# Comparing nanobody variants against a bacterial zinc-finger protein

The target is a bacterial zinc-finger domain-containing protein.

Target sequence: MKLTKNKLKSMIRMIKMTLDQEIGCEDCYDQLHQFAEMELQNKSPEKALPRVKEHLERCGNCRQEYEALLEAIEASAELTE

Starting nanobody, numbered sequentially along the chain: QVQLVESGGGLVQAGGSLRLSCAASGFALKHYVAAWFRRAPGKEREFVAAISKSGGETFYTDSVKGRFTISRDHAKNTVSLQMNSLRPEDTAVYYCAAAWDFSYDEEKYHYWGQGTRVTVSA

All structures and binding outcomes here are computed predictions, not measurements.

## 1. Phe27→Asn and Trp100→Glu

In predicted binding, Phe27→Asn with Trp100→Glu loses to the parent, here the starting nanobody. The parent's Phe27, in the CDR1 loop, rests against target Glu67, while its Trp100, in CDR3, spreads over target Phe35, Lys53, Leu56, Glu57 and Tyr66. The variant cannot be placed reliably, but a charged glutamate seems a poor match for that partly hydrophobic patch. The parent stays.

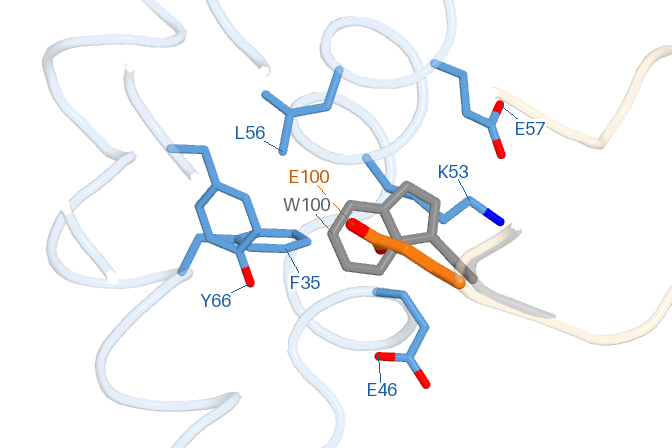
Trp100→Glu laid onto the parent's pose, with the old side chain gray, the new one orange and target residues, including Phe35, Leu56 and Tyr66, blue. Here and below, any dashes link polar atoms that lie close in one sampled model; the text goes by what most predictions agree on, which may be fewer bonds.

## 2. Trp100→Leu and Lys108→Arg

With Trp100→Leu and Lys108→Arg in CDR3, the target is predicted to be engaged far better than by the parent. Leu100 covers less than tryptophan, touching only target Lys53 and Leu56. Arg108 forms a salt bridge with target Glu57, which lysine only grazes, and binder Asp101 settles against target Glu46. A compact hydrophobic residue may let the loop seat its charges better, though neither mutation is tested alone. This design becomes the parent.

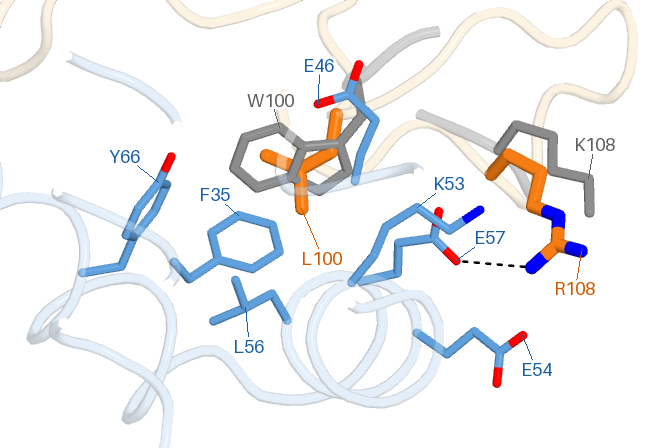
Trp100→Leu and Lys108→Arg, with target residues including Glu46, Lys53, Leu56 and Glu57.

## 3. Phe27→Leu and Leu100→Val

Under Phe27→Leu and Leu100→Val, interaction with the target is expected to be strongly disfavoured. Both side chains remain hydrophobic but shrink, and no dependable binding mode emerges. Valine, shorter and branched near the backbone, may not reach target Lys53 and Leu56, while leucine may not replace the ring lying against target Glu67. Neither mutation is kept.

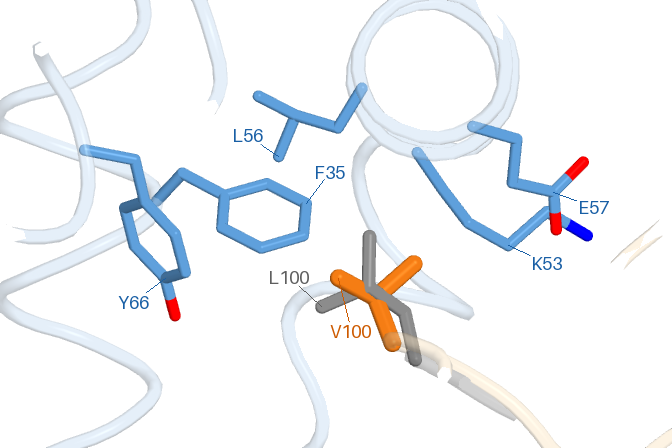
Leu100→Val beside target Phe35, Lys53, Leu56, Glu57 and Tyr66.

## 4. His31→Tyr and His110→Ala

If His31→Tyr and His110→Ala were made, predicted binding would be compromised. In CDR1, the parent's His31 hydrogen-bonds to target Glu39 and touches Leu70. Tyrosine keeps Leu70 but trades Glu39 for contact with target Leu40 and a hydrogen bond to Glu74. In CDR3, Ala110 still touches target Arg63, and binder Tyr111 gains a hydrogen bond to that arginine. The new contacts may not repay the loss at Glu39, and the parent is retained.

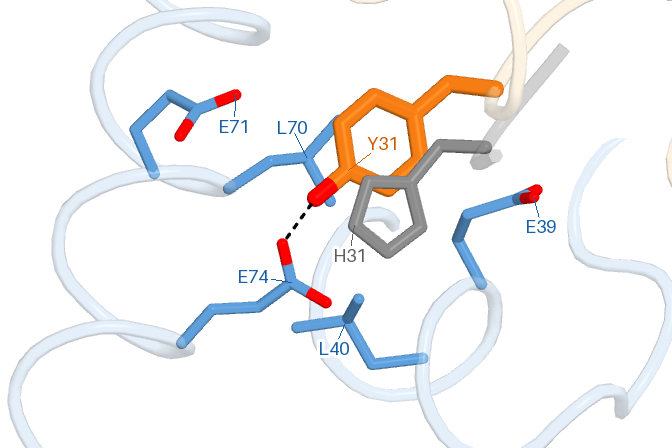
His31→Tyr among target Glu39, Leu40, Leu70, Glu71 and Glu74.

## 5. Lys53→Gln and Leu100→Tyr

Lys53→Gln with Leu100→Tyr, set against the parent, leaves the parent with a large predicted advantage. The binder's own Lys53, in CDR2, forms salt bridges with target Glu39 and Glu46, which neutral glutamine cannot do. Tyrosine also brings a bulky, polar-tipped ring to the spot where leucine meets target Leu56. Either could hurt, but the variant's placement is too uncertain to tell. Both are dropped.

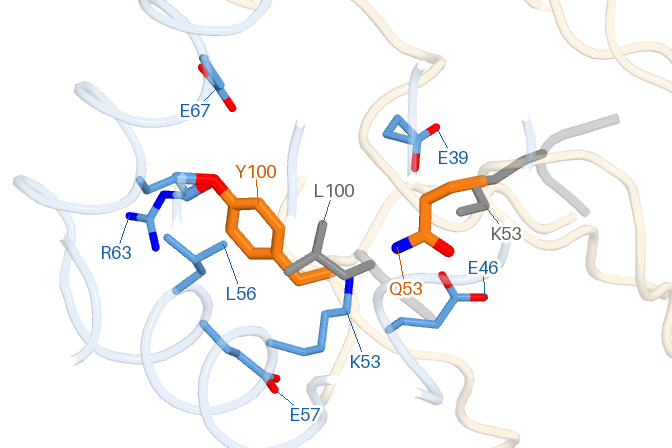
Leu100→Tyr and Lys53→Gln, with target residues including Glu39, Glu46, Lys53 and Leu56.

## 6. Phe27→Glu and Tyr111→Gln

With Phe27→Glu and Tyr111→Gln in place, modelled binding is about as good as the parent's. In CDR3, Tyr111 leans on target Arg63 and hydrogen-bonds to Glu67, whereas glutamine finds no lasting partner. Glu27 leaves target Glu67 and only brushes Glu71.

Other binder residues may compensate: Val2 makes a backbone hydrogen bond with target Glu67, Ala28 rests against the same residue, and His31 gains a hydrogen bond to target Glu74. The tie leaves the parent in place.

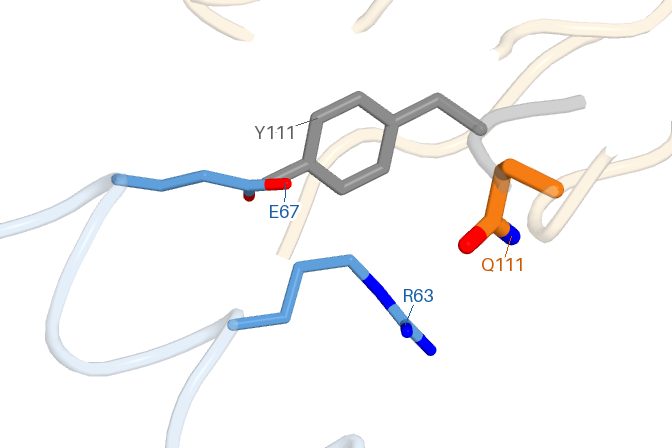
Tyr111→Gln next to target Arg63 and Glu67.

## 7. Phe27→Lys and Lys53→Ala

Under Phe27→Lys and Lys53→Ala, the computed interaction is much less favourable. Alanine cannot maintain the salt bridges to target Glu39 and Glu46. Lysine at binder position 27 might seem suited to target Glu67, where the ring sits in the parent, but no trustworthy structure shows such a pairing. Positive charge in CDR1 apparently does not substitute for that in CDR2. The parent carries on.

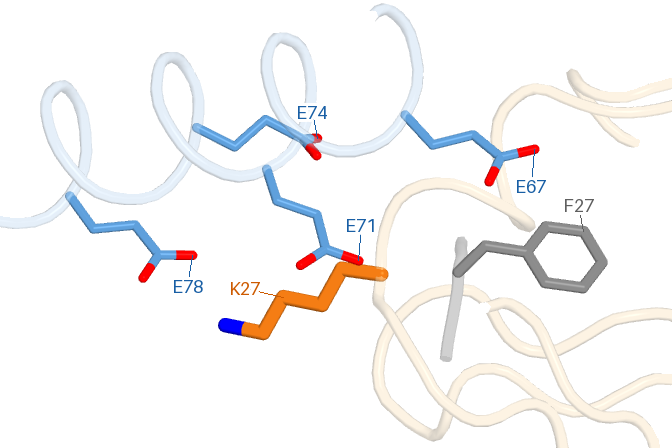
Phe27→Lys with target Glu67, Glu71, Glu74 and Glu78.

## 8. His31→Trp and Asp101→Ser

Making His31→Trp and Asp101→Ser would be expected to weaken binding. Tryptophan lies across target Glu39, Leu40, Leu70 and Glu74 but lacks histidine's hydrogen bond to Glu39. In CDR3, Ser101 avoids aspartate's like-charge encounter with target Glu46, yet replaces salt bridges to target Lys47 and Lys53 with a hydrogen bond to the latter. Broader packing and a new hydrogen bond from binder Tyr111 to target Arg63 seem insufficient compensation, and the parent stays.

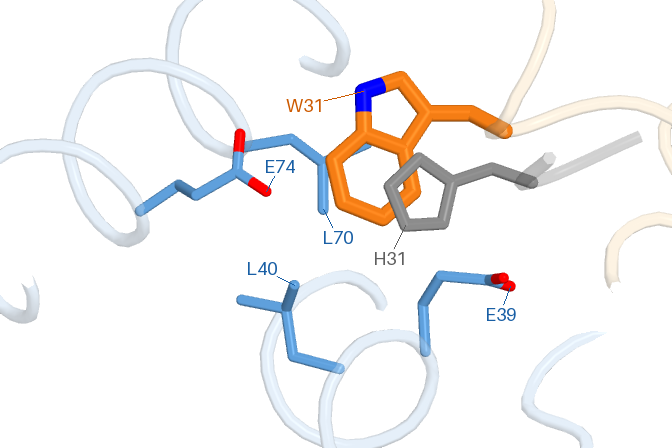
His31→Trp beside target Glu39, Leu40, Leu70 and Glu74.

## 9. His31→Lys and Tyr111→Arg

His31→Lys with Tyr111→Arg falls far behind the parent in predicted binding. The original residues hydrogen-bond to target Glu39 and Glu67 respectively, so positive replacements look reasonable, but the complex is not modelled convincingly. Lysine may lose the ring's fit against target Leu70, and arginine may be repelled by target Arg63. Neither goes forward.

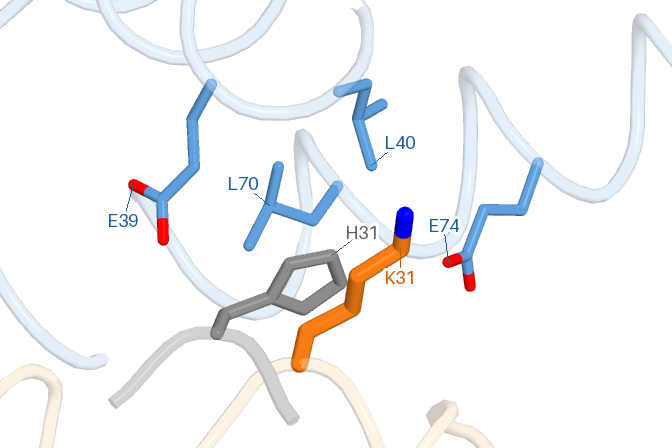
His31→Lys among target Glu39, Leu40, Leu70 and Glu74.

## 10. His31→Glu and Arg108→Lys

With His31→Glu and Arg108→Lys in place, the target is predicted to be engaged far worse than by the parent. Without a reliable structure, the explanation rests on the parent's contacts. Glu31 would face the like-charged target Glu39, and position 108 returns to the lysine that scarcely reaches target Glu57 in the starting design, putting that salt bridge at risk. The parent is unchanged.

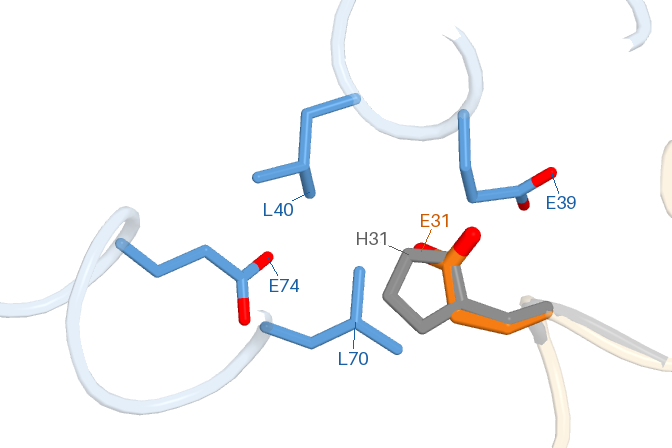
His31→Glu laid onto the parent's pose, with target Glu39, Leu40, Leu70 and Glu74.

## 11. His110→Val and Tyr111→Asp

Under His110→Val and Tyr111→Asp, interaction with the target is predicted to be favoured. Val110 keeps histidine's contact with target Arg63 and adds Glu57. Asp111 gives up tyrosine's packing and hydrogen bond, and brings a negative charge close to target Glu67. The contacts suggest that valine's fit outweighs a cost at position 111, although the paired change cannot establish this. Both mutations enter the new parent.

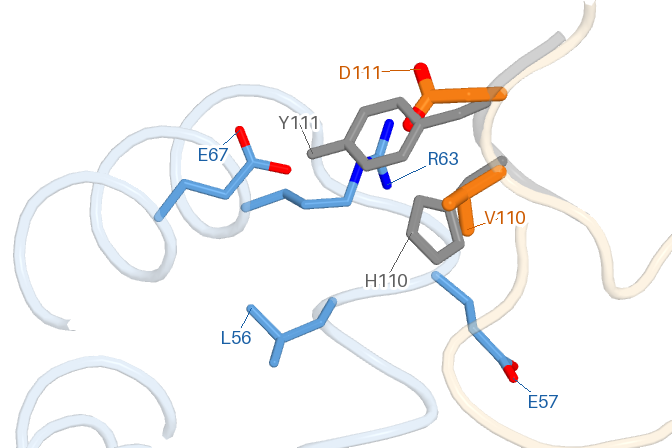
His110→Val and Tyr111→Asp with target Leu56, Glu57, Arg63 and Glu67.

## 12. His31→Trp and Asp101→Lys

If His31→Trp and Asp101→Lys were made, modelled binding would be severely compromised. Trp31 touches target Leu40, Leu70 and Glu74 and hydrogen-bonds to Glu71, but leaves Glu39. Lys101 still touches target Glu46 but loses the salt bridges to target Lys47 and Lys53.

The effects spread: binder Phe27 leaves target Glu67, binder Lys53 loses its bridge to target Glu46, and Leu100 shifts from target Lys53 to Glu57. This disrupted charge network plausibly explains the large drop. The parent is retained.

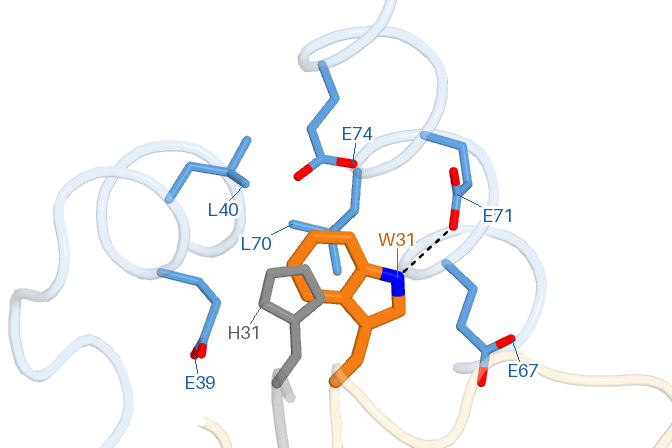
His31→Trp with target residues including Glu39, Leu40, Leu70, Glu71 and Glu74.

## 13. Lys53→Glu and Leu100→Val

Comparing Lys53→Glu plus Leu100→Val with the parent gives the parent a wide predicted lead. The variant has no well-defined placement, but reversing the charge at binder position 53 would likely turn attraction to target Glu39 and Glu46 into repulsion. Valine again shortens the side chain that meets target Lys53 and Leu56. Both mutations are set aside.

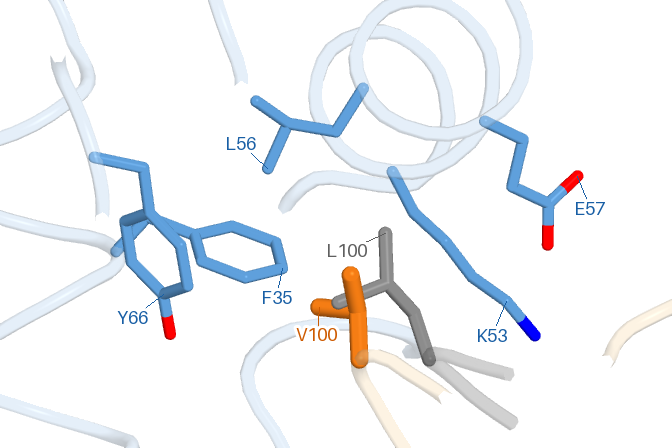
Leu100→Val near target Phe35, Lys53, Leu56, Glu57 and Tyr66.

## 14. Phe27→Leu and Lys53→Tyr

With Phe27→Leu and Lys53→Tyr in place, the nanobody is expected to hold the target far less well than the parent does. Leucine removes the ring beside target Glu67, and uncharged tyrosine cannot form salt bridges with target Glu39 and Glu46. The new contacts are uncertain, but the lost positive charge, shared with designs 5, 7 and 13, is the likelier cause. The parent stays.

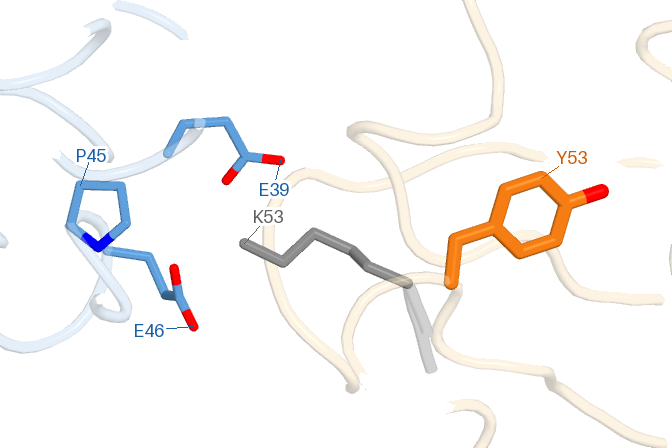
Lys53→Tyr beside target Glu39, Pro45 and Glu46.

## 15. Arg108→His and Asp111→Tyr

Under Arg108→His and Asp111→Tyr, the computed interaction becomes more favourable. The parent's Arg108 pairs with target Glu57 but also lies near the positive target Lys53. Histidine hydrogen-bonds to Glu57 without that like-charge contact. Restoring Tyr111 removes the negative charge beside target Glu67 and provides packing and hydrogen bonds to both Arg63 and Glu67. Reduced repulsion at either site may contribute, and this design becomes the parent.

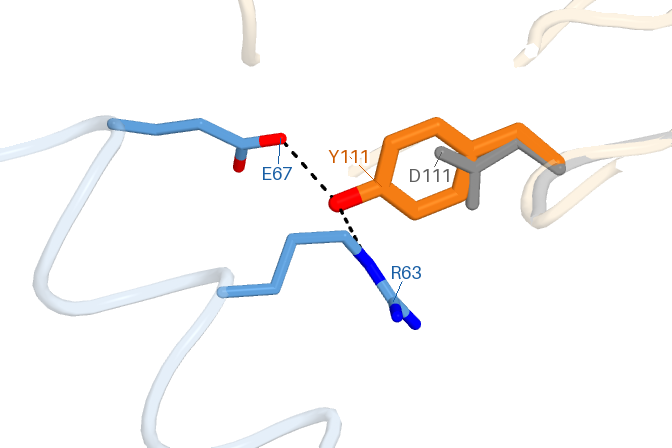
Asp111→Tyr with target Arg63 and Glu67, the old binder laid onto the new pose.

## 16. Asp105→Glu and Tyr111→Leu

Introducing Asp105→Glu and Tyr111→Leu would be expected to impair binding. Position 105, in CDR3, has no persistent target contact with either side chain. Leu111 merely skims target Glu67, losing tyrosine's packing and hydrogen bonds with Arg63 and Glu67. That loss is the more plausible cause, since leucine has neither the reach nor the hydroxyl group. The parent is kept.

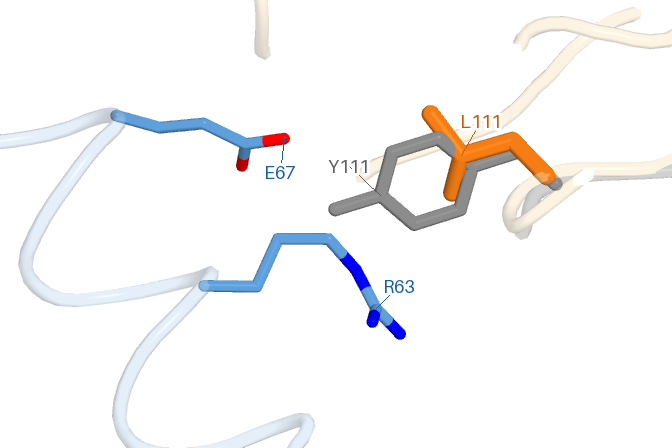
Tyr111→Leu next to target Arg63 and Glu67.

## What this target wants from a binder

Design 15 is the best of the series, with predicted binding far better than the start's. Its net mutations are Trp100→Leu, Lys108→His and His110→Val, all in CDR3.

Its sequence: QVQLVESGGGLVQAGGSLRLSCAASGFALKHYVAAWFRRAPGKEREFVAAISKSGGETFYTDSVKGRFTISRDHAKNTVSLQMNSLRPEDTAVYYCAAALDFSYDEEHYVYWGQGTRVTVSA

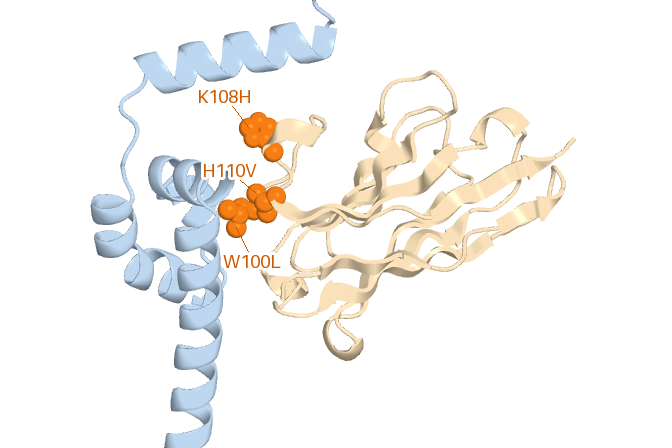
The whole final complex, with the target pale blue, the binder pale orange and the side chains that differ from the start as orange spheres.

The predictions favour a binder that matches this largely helical surface charge by charge, with modestly sized hydrophobic residues in between. Because the mutations come in pairs, preferences at single positions remain inferences.

In CDR1 and CDR2, they favour a positive Lys53 facing target Glu39 and Glu46, and a compact, hydrogen-bonding His31 between target Glu39 and Leu70. Binder Lys30 pairs with target Glu74 and Tyr32 hydrogen-bonds to target Glu67, though neither is varied. Phe27 also rests on Glu67, but appears replaceable when its neighbours take over.

In CDR3, they favour leucine at 100 against target Lys53 and Leu56, and a negative Asp101 near target Lys47. Position 108 suits a hydrogen-bond donor that reaches target Glu57, and position 110 a valine against target Glu57 and Arg63. Tyrosine at 111 engages target Arg63 and Glu67 most fully, although designs 6 and 11 show that it is not essential.

The predictions disfavour designs that remove the charge at binder position 53 or 101, put a larger ring or a charged residue at 31, or replace Leu100 with valine or tyrosine. They also give no support to adding positive charge simply because the target is rich in glutamate, since its lysines and Arg63 lie among those acidic residues.